# Designing a minibinder against a NUDIX hydrolase from Oesophagostomum dentatum

The target is a NUDIX family hydrolase, or possibly one domain of it, from the parasitic nematode Oesophagostomum dentatum.

Target sequence: MNTITAKNPERINGVYVIARLRSEGETYFVFNKQYRIPTGSWTLEFPGGVQEMGESSTEAGLRELKEETGYAAAAVLLSSSGRQTTMPSRLNDTARHVVAEIDGDAAINSFPKQHLDDAEMSKVVLIKESQLLSTIQSLEKELDIASNVYTFAIGYTMRNL

The binder is a helical protein of 79 residues.

Starting sequence: MEITVKNARKILRRLYDASGMEDESADLFQEVLNNLIEMEKEGDTEKFRRVFELAEAYAEAGGPVEIEDIKEILEEAKS

The two are predicted to dock like this:
């Protein structure tokens, strides 16, 4: 049974976290640079993962943020409702987005430590808010950029045009 | 540098980043910071200063930061 067939209705419920980190008067967005075996390359992604049974999407997002980046959020500002798809022509998974605020100056966030599986290869990347799109444009010369990351950066920048 | 929890956090963050051993050192650094916060709350300014100045000395030395260095700072915080 392949994961694409319409007769296998089980879906993977994913969550991504758009995390804004404030520290010492500066604002950053938090990403992971993750190695992806299917493409054989490193990808800039939002922190995220699979929503587990019994979790809300915000609970899953905050857990994944903490696991993948070591940061604890101070607040959840927004959570997408309903069902968003990723690549519906090929995959039947879904994703939700959680917008979180991180106090980078809080004691709990002083020494962030990732909790990665042995098979995971991931690094935390902070990008200054003021250089969000330009930094991504530089990085894409050397690594893959997740489409939701690039779309976010475009949308964020359009607000100031 | 002014002796405050905010500045102690900055010094400890600098040492943490310099250590390159986040899996082994994060909990130790957090424990040092937690002790400093408690000292400020309790008004133990003399011990706070000793711990702050020890951490500052390691940061100013500029060399590699070893796990034993962080343990020394922690032991001072607990003394």
């Amino acid at each position: 049974m392949n994961t694409i067939t319409a007769k296998n209705p089980e879906r993977i419920n994913g969550v991504y976290v758009i995390a804004r980190l404030r520290s010492e008067g500066e604002t950053y967005f938090v990403f992971n640079k993750q190695y992806r075996i299917p493409t054989g390359s490193w990808t800039l992604e939002f922190p995220g993962g699979v929503q587990e049974m019994g979790e809300s999407s915000t609970e899953a997002g905050l857990r994944e943020l903490k696991e993948e980046t070591g940061y604890a959020a101070a607040a959840v500002l927004l959570s997408s409702s309903g069902r968003q798809t990723t690549m519906p022509s090929r995959l039947n998974d879904t994703a939700r987005h959680v917008v979180a605020e991180i106090d980078g100056d809080a004691a709990i966030n002083s020494f962030p430590k990732q909790h990665l599986d042995d098979a995971e290869m991931s690094k935390v990347v902070l990008i200054k808010e003021s250089q969000l799109l330009s930094t991504i444009q530089s990085l894409e010369k050397e690594l893959d950029i997740a489409s939701n990351v690039y779309t976010f950066a475009i949308g964020y920048t359009m607000r100031n045009l | 540098m002014e002796i405050t929890v905010k500045n102690a956090r900055k010094i400890l963050r600098r040492l943490y980043d310099a250590s390159g051993m986040e899996d082994e050192s994060a909990d130790l650094f957090q424990e040092v910071l937690n002790n400093l916060i408690e000292m400020e709350k309790e008004g133990d300014t003399e011990k706070f200063r000793r711990v702050f100045e020890l951490a500052e000395a390691y940061a100013e030395a500029g060399g590699p930061v070893e796990i034993e260095d962080i343990k020394e700072i922690l032991e001072e915080a607990k003394s």

The site on the target combines a loop running from Gly104 to Gln114 with nearby strand and loop residues, including Ser23, Glu24, Tyr71, Lys123, Val124 and Leu126. The binder faces it with its first two helices. Every structure and binding outcome described here is computed, and none is measured.

Each variant makes one or more replacements in the binder and is compared with the parent sequence, meaning the best design up to that point.

## The target loop around Phe111 and Gln114

What does Asp23Asn do in helix 2? Predicted affinity increases greatly, and this variant becomes the parent sequence. The aspartate hydrogen-bonds through its backbone to target Lys113, whereas the asparagine packs against target Gln114 and bonds to both its backbone and side chain. An amide can donate hydrogen bonds as well as accept them, which probably suits this loop. The gain comes even though binder Gln30 and Leu33 lose touch with target Ala107.

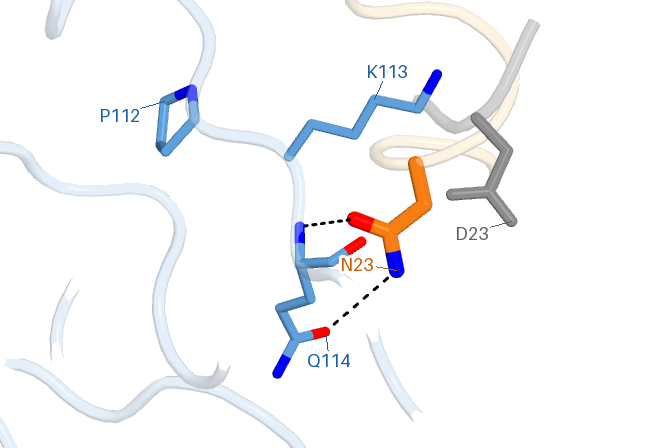
Asp23Asn beside target Pro112, Lys113 and Gln114, with the old side chain in gray, the new one in orange and target residues in blue. Here and below, any dashes link polar atoms that lie close in one sampled model; the discussion ignores those that don't recur across predictions.

How does Arg13Tyr, in helix 1, compare? It is predicted to be strongly deleterious and is discarded. The arginine hydrogen-bonds to target Tyr71 and the Ser110 backbone and rests against Phe111, while the tyrosine only grazes the loop. Binder Asn23 also lets go of target Gln114. A rigid ring apparently cannot match arginine's flexible reach.

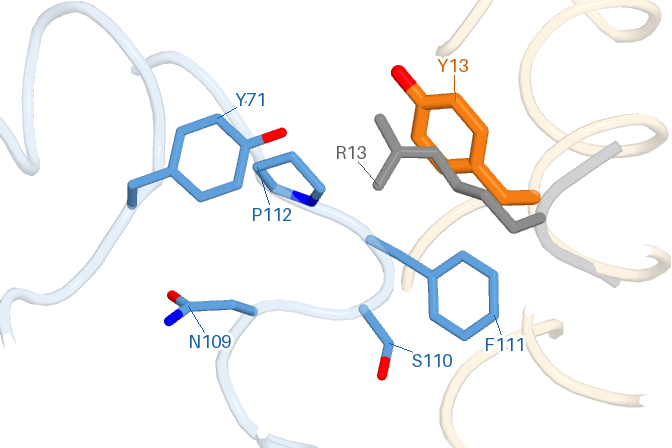
Arg13Tyr with target Tyr71, Ser110, Phe111 and Pro112.

What follows from Tyr16Trp, one turn further along? Predicted affinity is essentially unchanged, so tyrosine stays. Both rings lie against target Phe111 and Pro112, but tryptophan lacks the hydrogen bond to the Pro112 backbone. That bond may contribute little, or the larger ring may compensate.

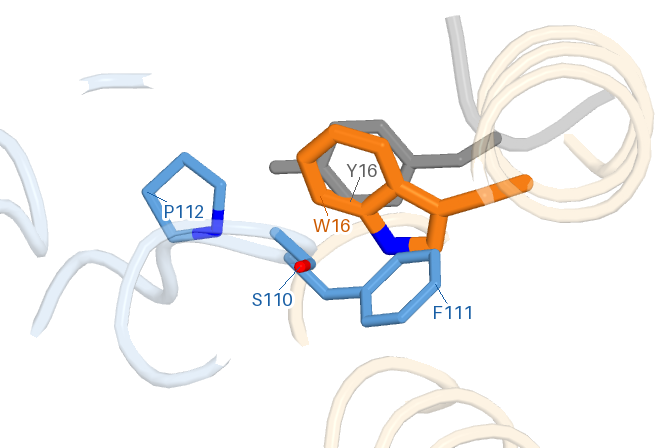
Tyr16Trp with target Ser110, Phe111 and Pro112.

What happens with Arg13Trp + Leu33His, one replacement in each helix? Predicted affinity decreases sharply, and neither is kept. In the parent sequence both positions touch target Phe111, and Arg13 adds its hydrogen bonds. The variant has no reliably modelled binding arrangement, so its contacts cannot be read. The result agrees with the cost of tyrosine at 13, but the histidine may share the blame.

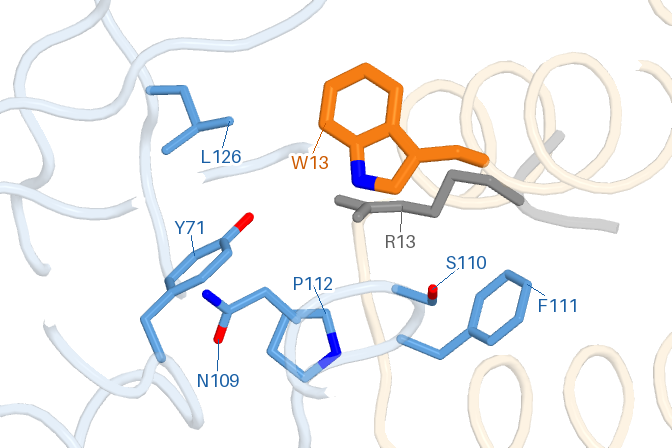
The Arg13Trp replacement with target Tyr71, Ser110, Phe111 and Leu126.

How does Tyr16Asn + Ala59Asp fare? The pair is predicted to be beneficial and passes into the parent sequence. Asn16 still touches target Phe111 but gives up Pro112, while position 59, in helix 3, has no consistent target contact in either form. Binder Arg13 trades the target's Ser110 backbone bond and Phe111 contact for a hydrogen bond to Ser23, a salt bridge to Glu24 and packing on Ser110. Binder Asn23 loses its bond to the target Gln114 side chain. A smaller residue at 16 may let helix 1 settle differently, but neither replacement can be credited alone.

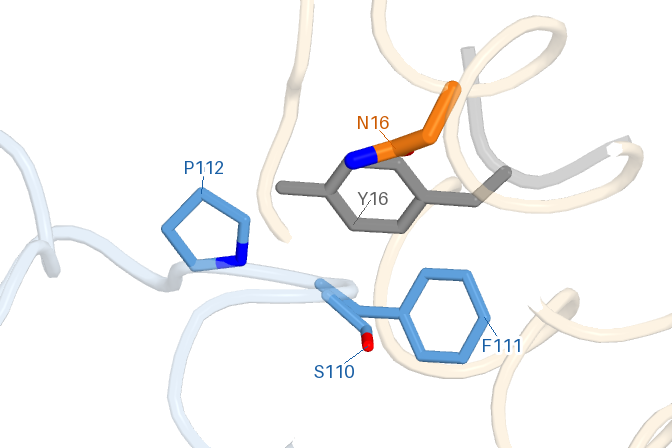
The Tyr16Asn replacement with target Ser110, Phe111 and Pro112.

## The target strands and the Phe111 ring

What is the effect of Asp17Arg in helix 1? Predicted affinity increases, and the parent sequence now carries Arg17. The short aspartate scarcely reaches target Tyr71 and Leu126. Arginine lays its stem against Leu126 and hydrogen-bonds to target Ser23 and the Gly104 backbone, so length and a branched, hydrogen-donating tip probably both help. Binder Arg13 releases target Ser23 and comes to rest against Asp105.

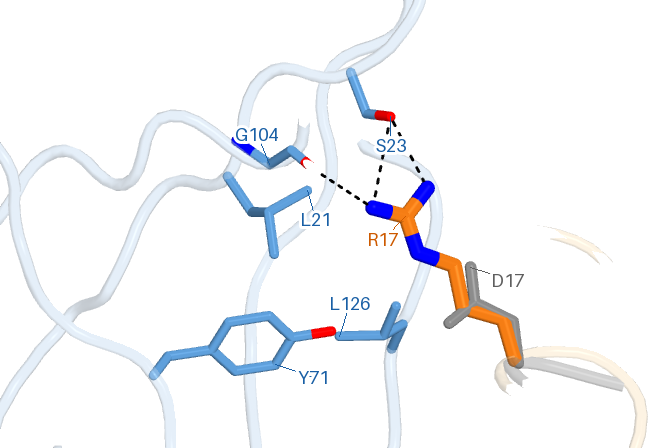
Asp17Arg with target Ser23, Tyr71, Gly104 and Leu126.

Does Leu33Met change anything in helix 2? It is predicted to be neutral, and leucine is retained. Either side chain contacts target Phe111, as is reasonable for nonpolar residues of similar size.

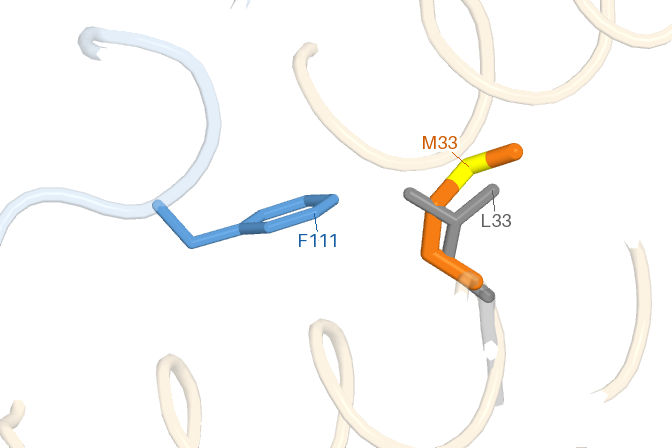
Leu33Met with target Phe111.

What about Arg17Lys + Leu33Met? Predicted affinity decreases, and the pair is dropped. Lysine preserves the target Ser23 bond and Leu126 contact but misses the Gly104 backbone. Met33 stays on target Phe111, while binder Ala26 leaves target Lys113. Since Leu33Met alone is neutral, lysine is the likely cause: its single amino group seems unable to bridge the partners that arginine spans.

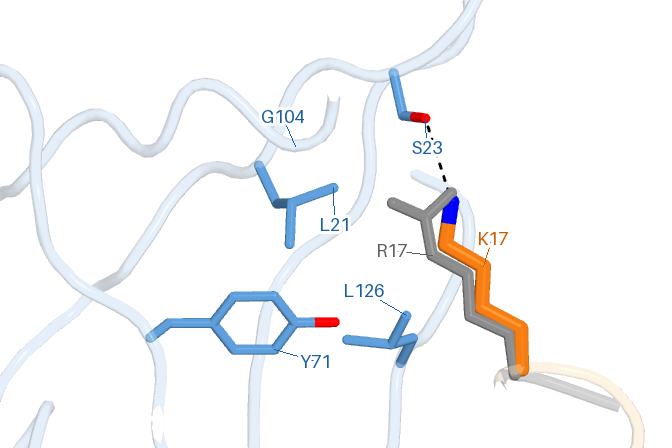
The Arg17Lys replacement with target Ser23, Gly104 and Leu126.

Where does Leu33Arg lead? It is predicted to be deleterious, leaving the parent sequence as it is. Arginine still touches target Phe111, but binder Lys10 loses contact with target Glu24. The local contacts do not explain the decrease; one possibility is that a charge is poorly accommodated at this nonpolar patch.

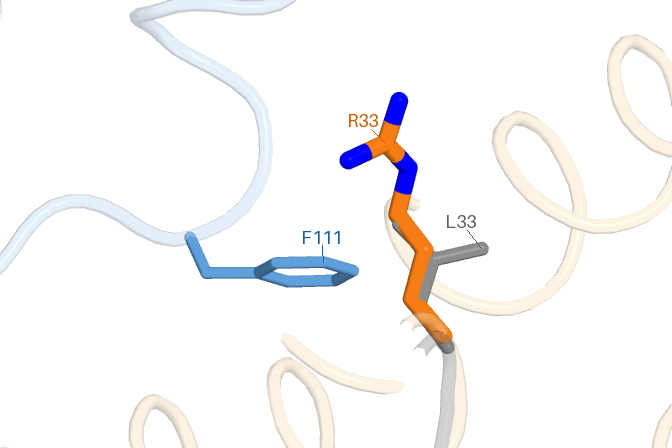
Leu33Arg with target Phe111.

## The polar rim and the helix 2 face

What results from Arg9Glu + Leu12Met in helix 1? Predicted affinity holds level, and the variant is not adopted. Arg9 lies against target Ala107 and Ser110, whereas Glu9 touches only Ser110 and hydrogen-bonds to it. Met12 covers target Phe111 as leucine does. Binder Arg13 exchanges its salt bridge to target Glu24 for hydrogen bonds to Ser110 and the Gly104 and Asp105 backbones. These gains and losses may cancel.

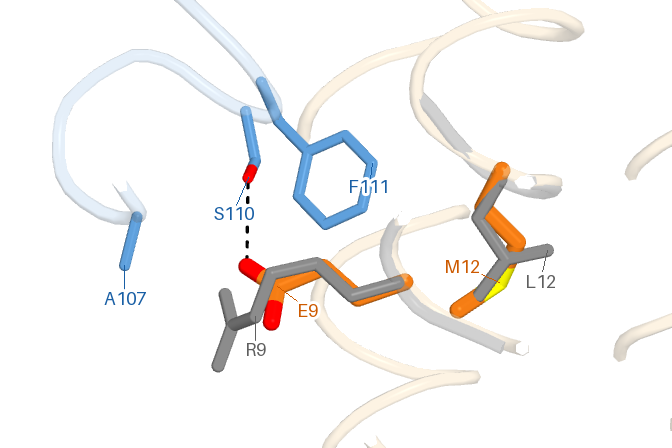
Arg9Glu + Leu12Met with target Ala107, Ser110 and Phe111.

How does the charge reversal Glu22Arg, in the loop between the helices, turn out? It is predicted to be neutral, so glutamate remains. The salt bridge to target Lys123 disappears, and arginine finds no lasting partner. That bridge probably adds little, as is common for ion pairs exposed to water.

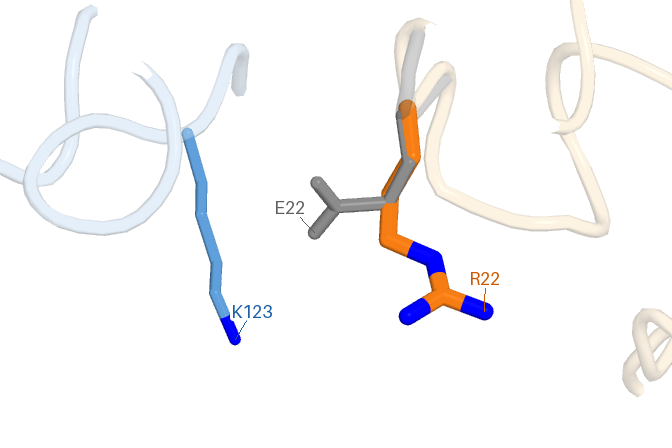
Glu22Arg with target Lys123.

What does Ala26Thr + Gln30Glu do to helix 2? Predicted affinity decreases, and both are set aside. Thr26 keeps alanine's contacts with target Phe111 and Lys113, and Glu30 still meets Phe111. The losses appear across the interface, where binder Arg9, Lys10 and Asn16 part from target Ala107, Glu24 and Phe111, respectively. This suggests that the binder shifts, though this variant alone cannot say which replacement is responsible.

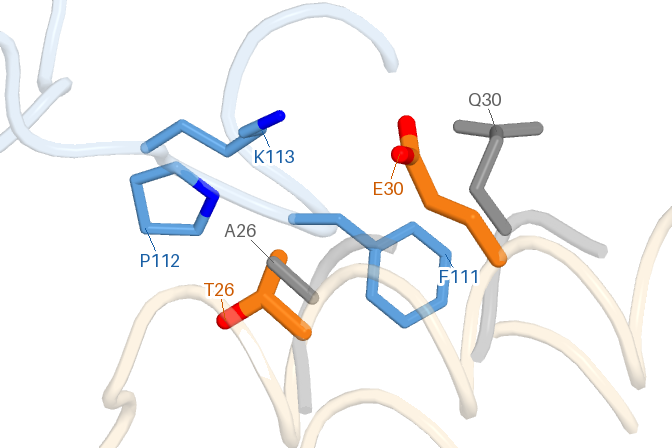
Ala26Thr + Gln30Glu with target Phe111, Pro112 and Lys113.

What happens to the design with Asn23Leu? A large decrease in affinity is predicted, and asparagine stays. Leucine rests against target Lys113 just as asparagine does, but the hydrogen bond to the Gln114 backbone is gone. With similar size and no polar group, leucine points to that bond as the main value of this position.

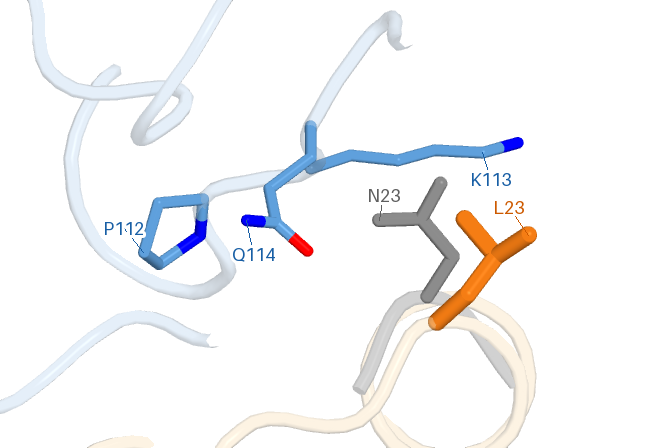
Asn23Leu with target Pro112, Lys113 and Gln114.

And Gln30Glu on its own? It is predicted to be neutral and is not carried forward. Glutamate only brushes target Phe111, where glutamine packs against it, and binder Asp27 stops packing against target Lys113. Those contacts seem dispensable. The earlier double replacement therefore probably suffers from Thr26, alone or together with Glu30.

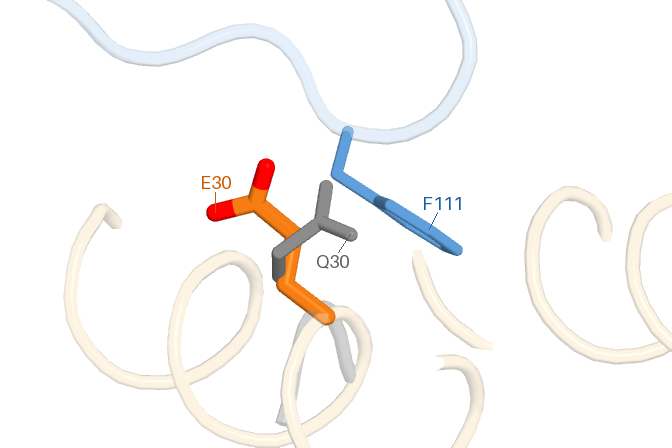
Gln30Glu with target Phe111.

How does Arg14His perform in helix 1? Predicted affinity is about the same, and arginine is kept. The salt bridge to target Glu24 gives way to a hydrogen bond and packing with the same residue. A polar partner seems sufficient here, even without a full positive charge.

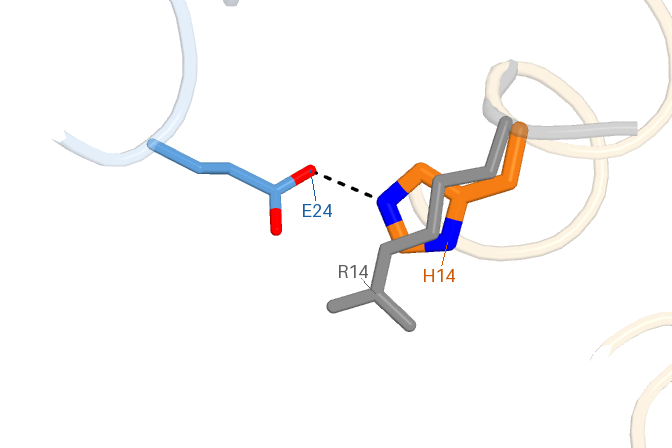
Arg14His with target Glu24.

## Both helices and their connecting loop

What comes of Asn16Arg? The replacement is predicted to be deleterious and is not retained. Arginine keeps the target Phe111 contact and restores the hydrogen bond to the Pro112 backbone once made by tyrosine. However, binder Met21 moves from target Leu126 to Tyr71. The long side chain may disturb the neighboring fit, and regaining the Pro112 bond is evidently no guarantee of improvement.

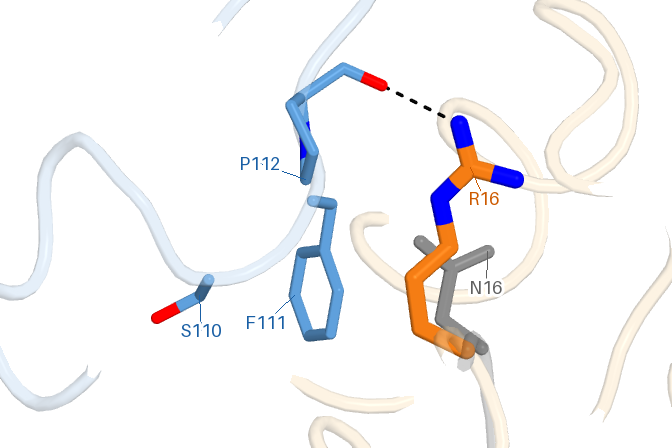
Asn16Arg with target Ser110, Phe111 and Pro112.

What difference does Leu33Phe make? Predicted affinity barely moves, so the parent sequence stands. Phenylalanine contacts target Phe111, as leucine and methionine do. The position appears to accept several nonpolar shapes, with no extra reward for pairing two rings.

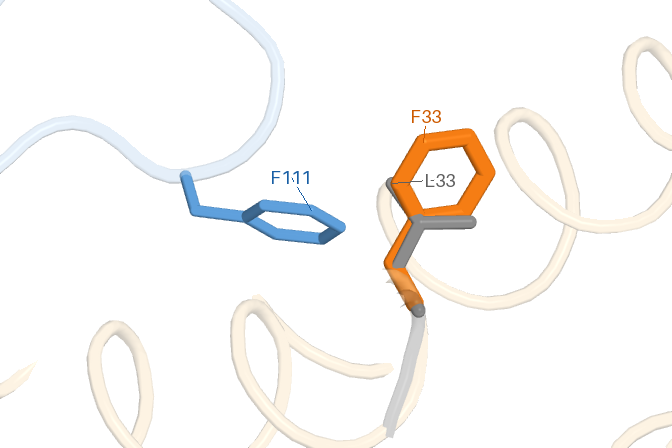
Leu33Phe with target Phe111.

How does Asn23Val + Ala26Val compare? Predicted affinity decreases, and the variant is discarded. Val23 touches target Lys113 but makes no bond to the Gln114 backbone. Val26 adds target Pro112 to alanine's contacts, while binder Asp27 no longer packs against target Lys113. The missing bond echoes Asn23Leu, and valine, like threonine, branches close to the backbone and is less suited to a helix than alanine. The two effects cannot be separated here.

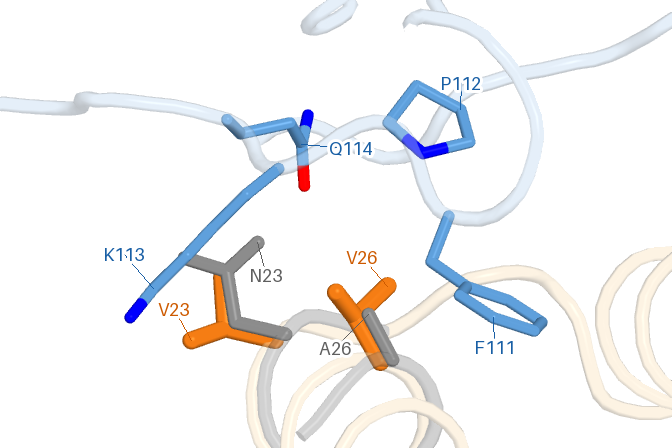
Asn23Val + Ala26Val with target Phe111, Pro112, Lys113 and Gln114.

What is the result of Met21Trp + Phe29Trp, in the connecting loop and helix 2? The pair is predicted to be strongly deleterious and is left out. Met21 lies against target Val124 and Leu126, whereas Trp21 keeps Val124 and swaps Leu126 for Tyr71. Trp29 stays on target Phe111. Binder Arg14 gains packing with target Glu24, and binder Arg9 leaves target Ser110. Either bulky ring could be spoiling the fit, although the same move away from Leu126 also accompanies Asn16Arg.

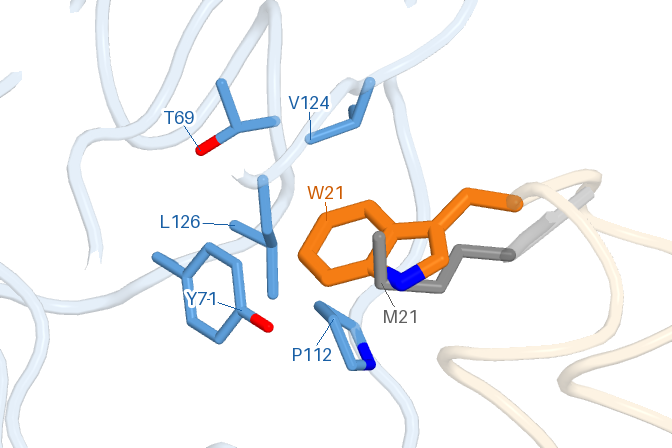
The Met21Trp replacement with target Tyr71, Val124 and Leu126.

## The interface as a whole

The best design overall carries Tyr16Asn + Asp17Arg + Asp23Asn + Ala59Asp. Its predicted affinity is far higher than that of the starting sequence, and its interface is modelled with confidence.

Final sequence: MEITVKNARKILRRLNRASGMENESADLFQEVLNNLIEMEKEGDTEKFRRVFELAEAYDEAGGPVEIEDIKEILEEAKS

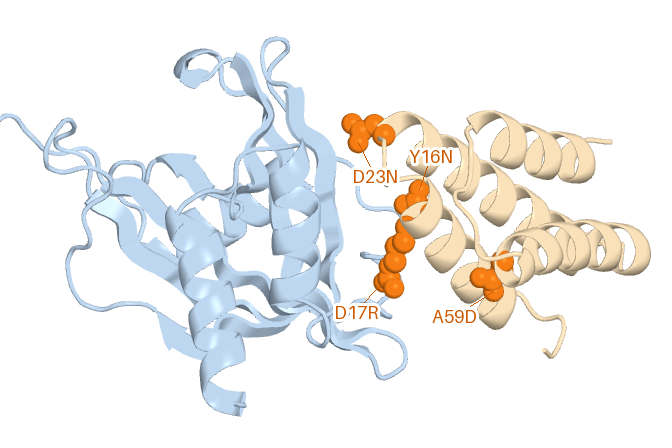
The final complex, with the target in pale blue, the binder in pale orange and side chains that differ from the start as orange spheres.

The predictions favor a binder that surrounds target Phe111 and anchors itself with polar groups on either side. Binder Leu12, Asn16, Ala26, Phe29, Gln30 and Leu33 form the surround. Position 33 suits leucine, methionine or phenylalanine. Alanine appears preferable at 26, and asparagine at 16 does better than arginine, although its advantage over tyrosine is seen only together with Asp59.

The favored anchors are an asparagine at 23 for the target's Gln114 backbone, an arginine at 17 spanning target Ser23, Gly104 and Leu126, and an arginine at 13 pairing with target Glu24 and Asp105. Binder Met21 supplies a flexible nonpolar contact with target Val124 and Leu126. Binder positions 9, 14, 22 and 30 each tolerate a change of charge in the variants examined.

The predictions argue against aromatic rings at 13, nonpolar side chains at 23, lysine at 17 and arginine at 16 or 33. Less certainly, because the evidence comes from paired replacements, they also disfavor branched residues at 26 and tryptophans at 21 and 29 together.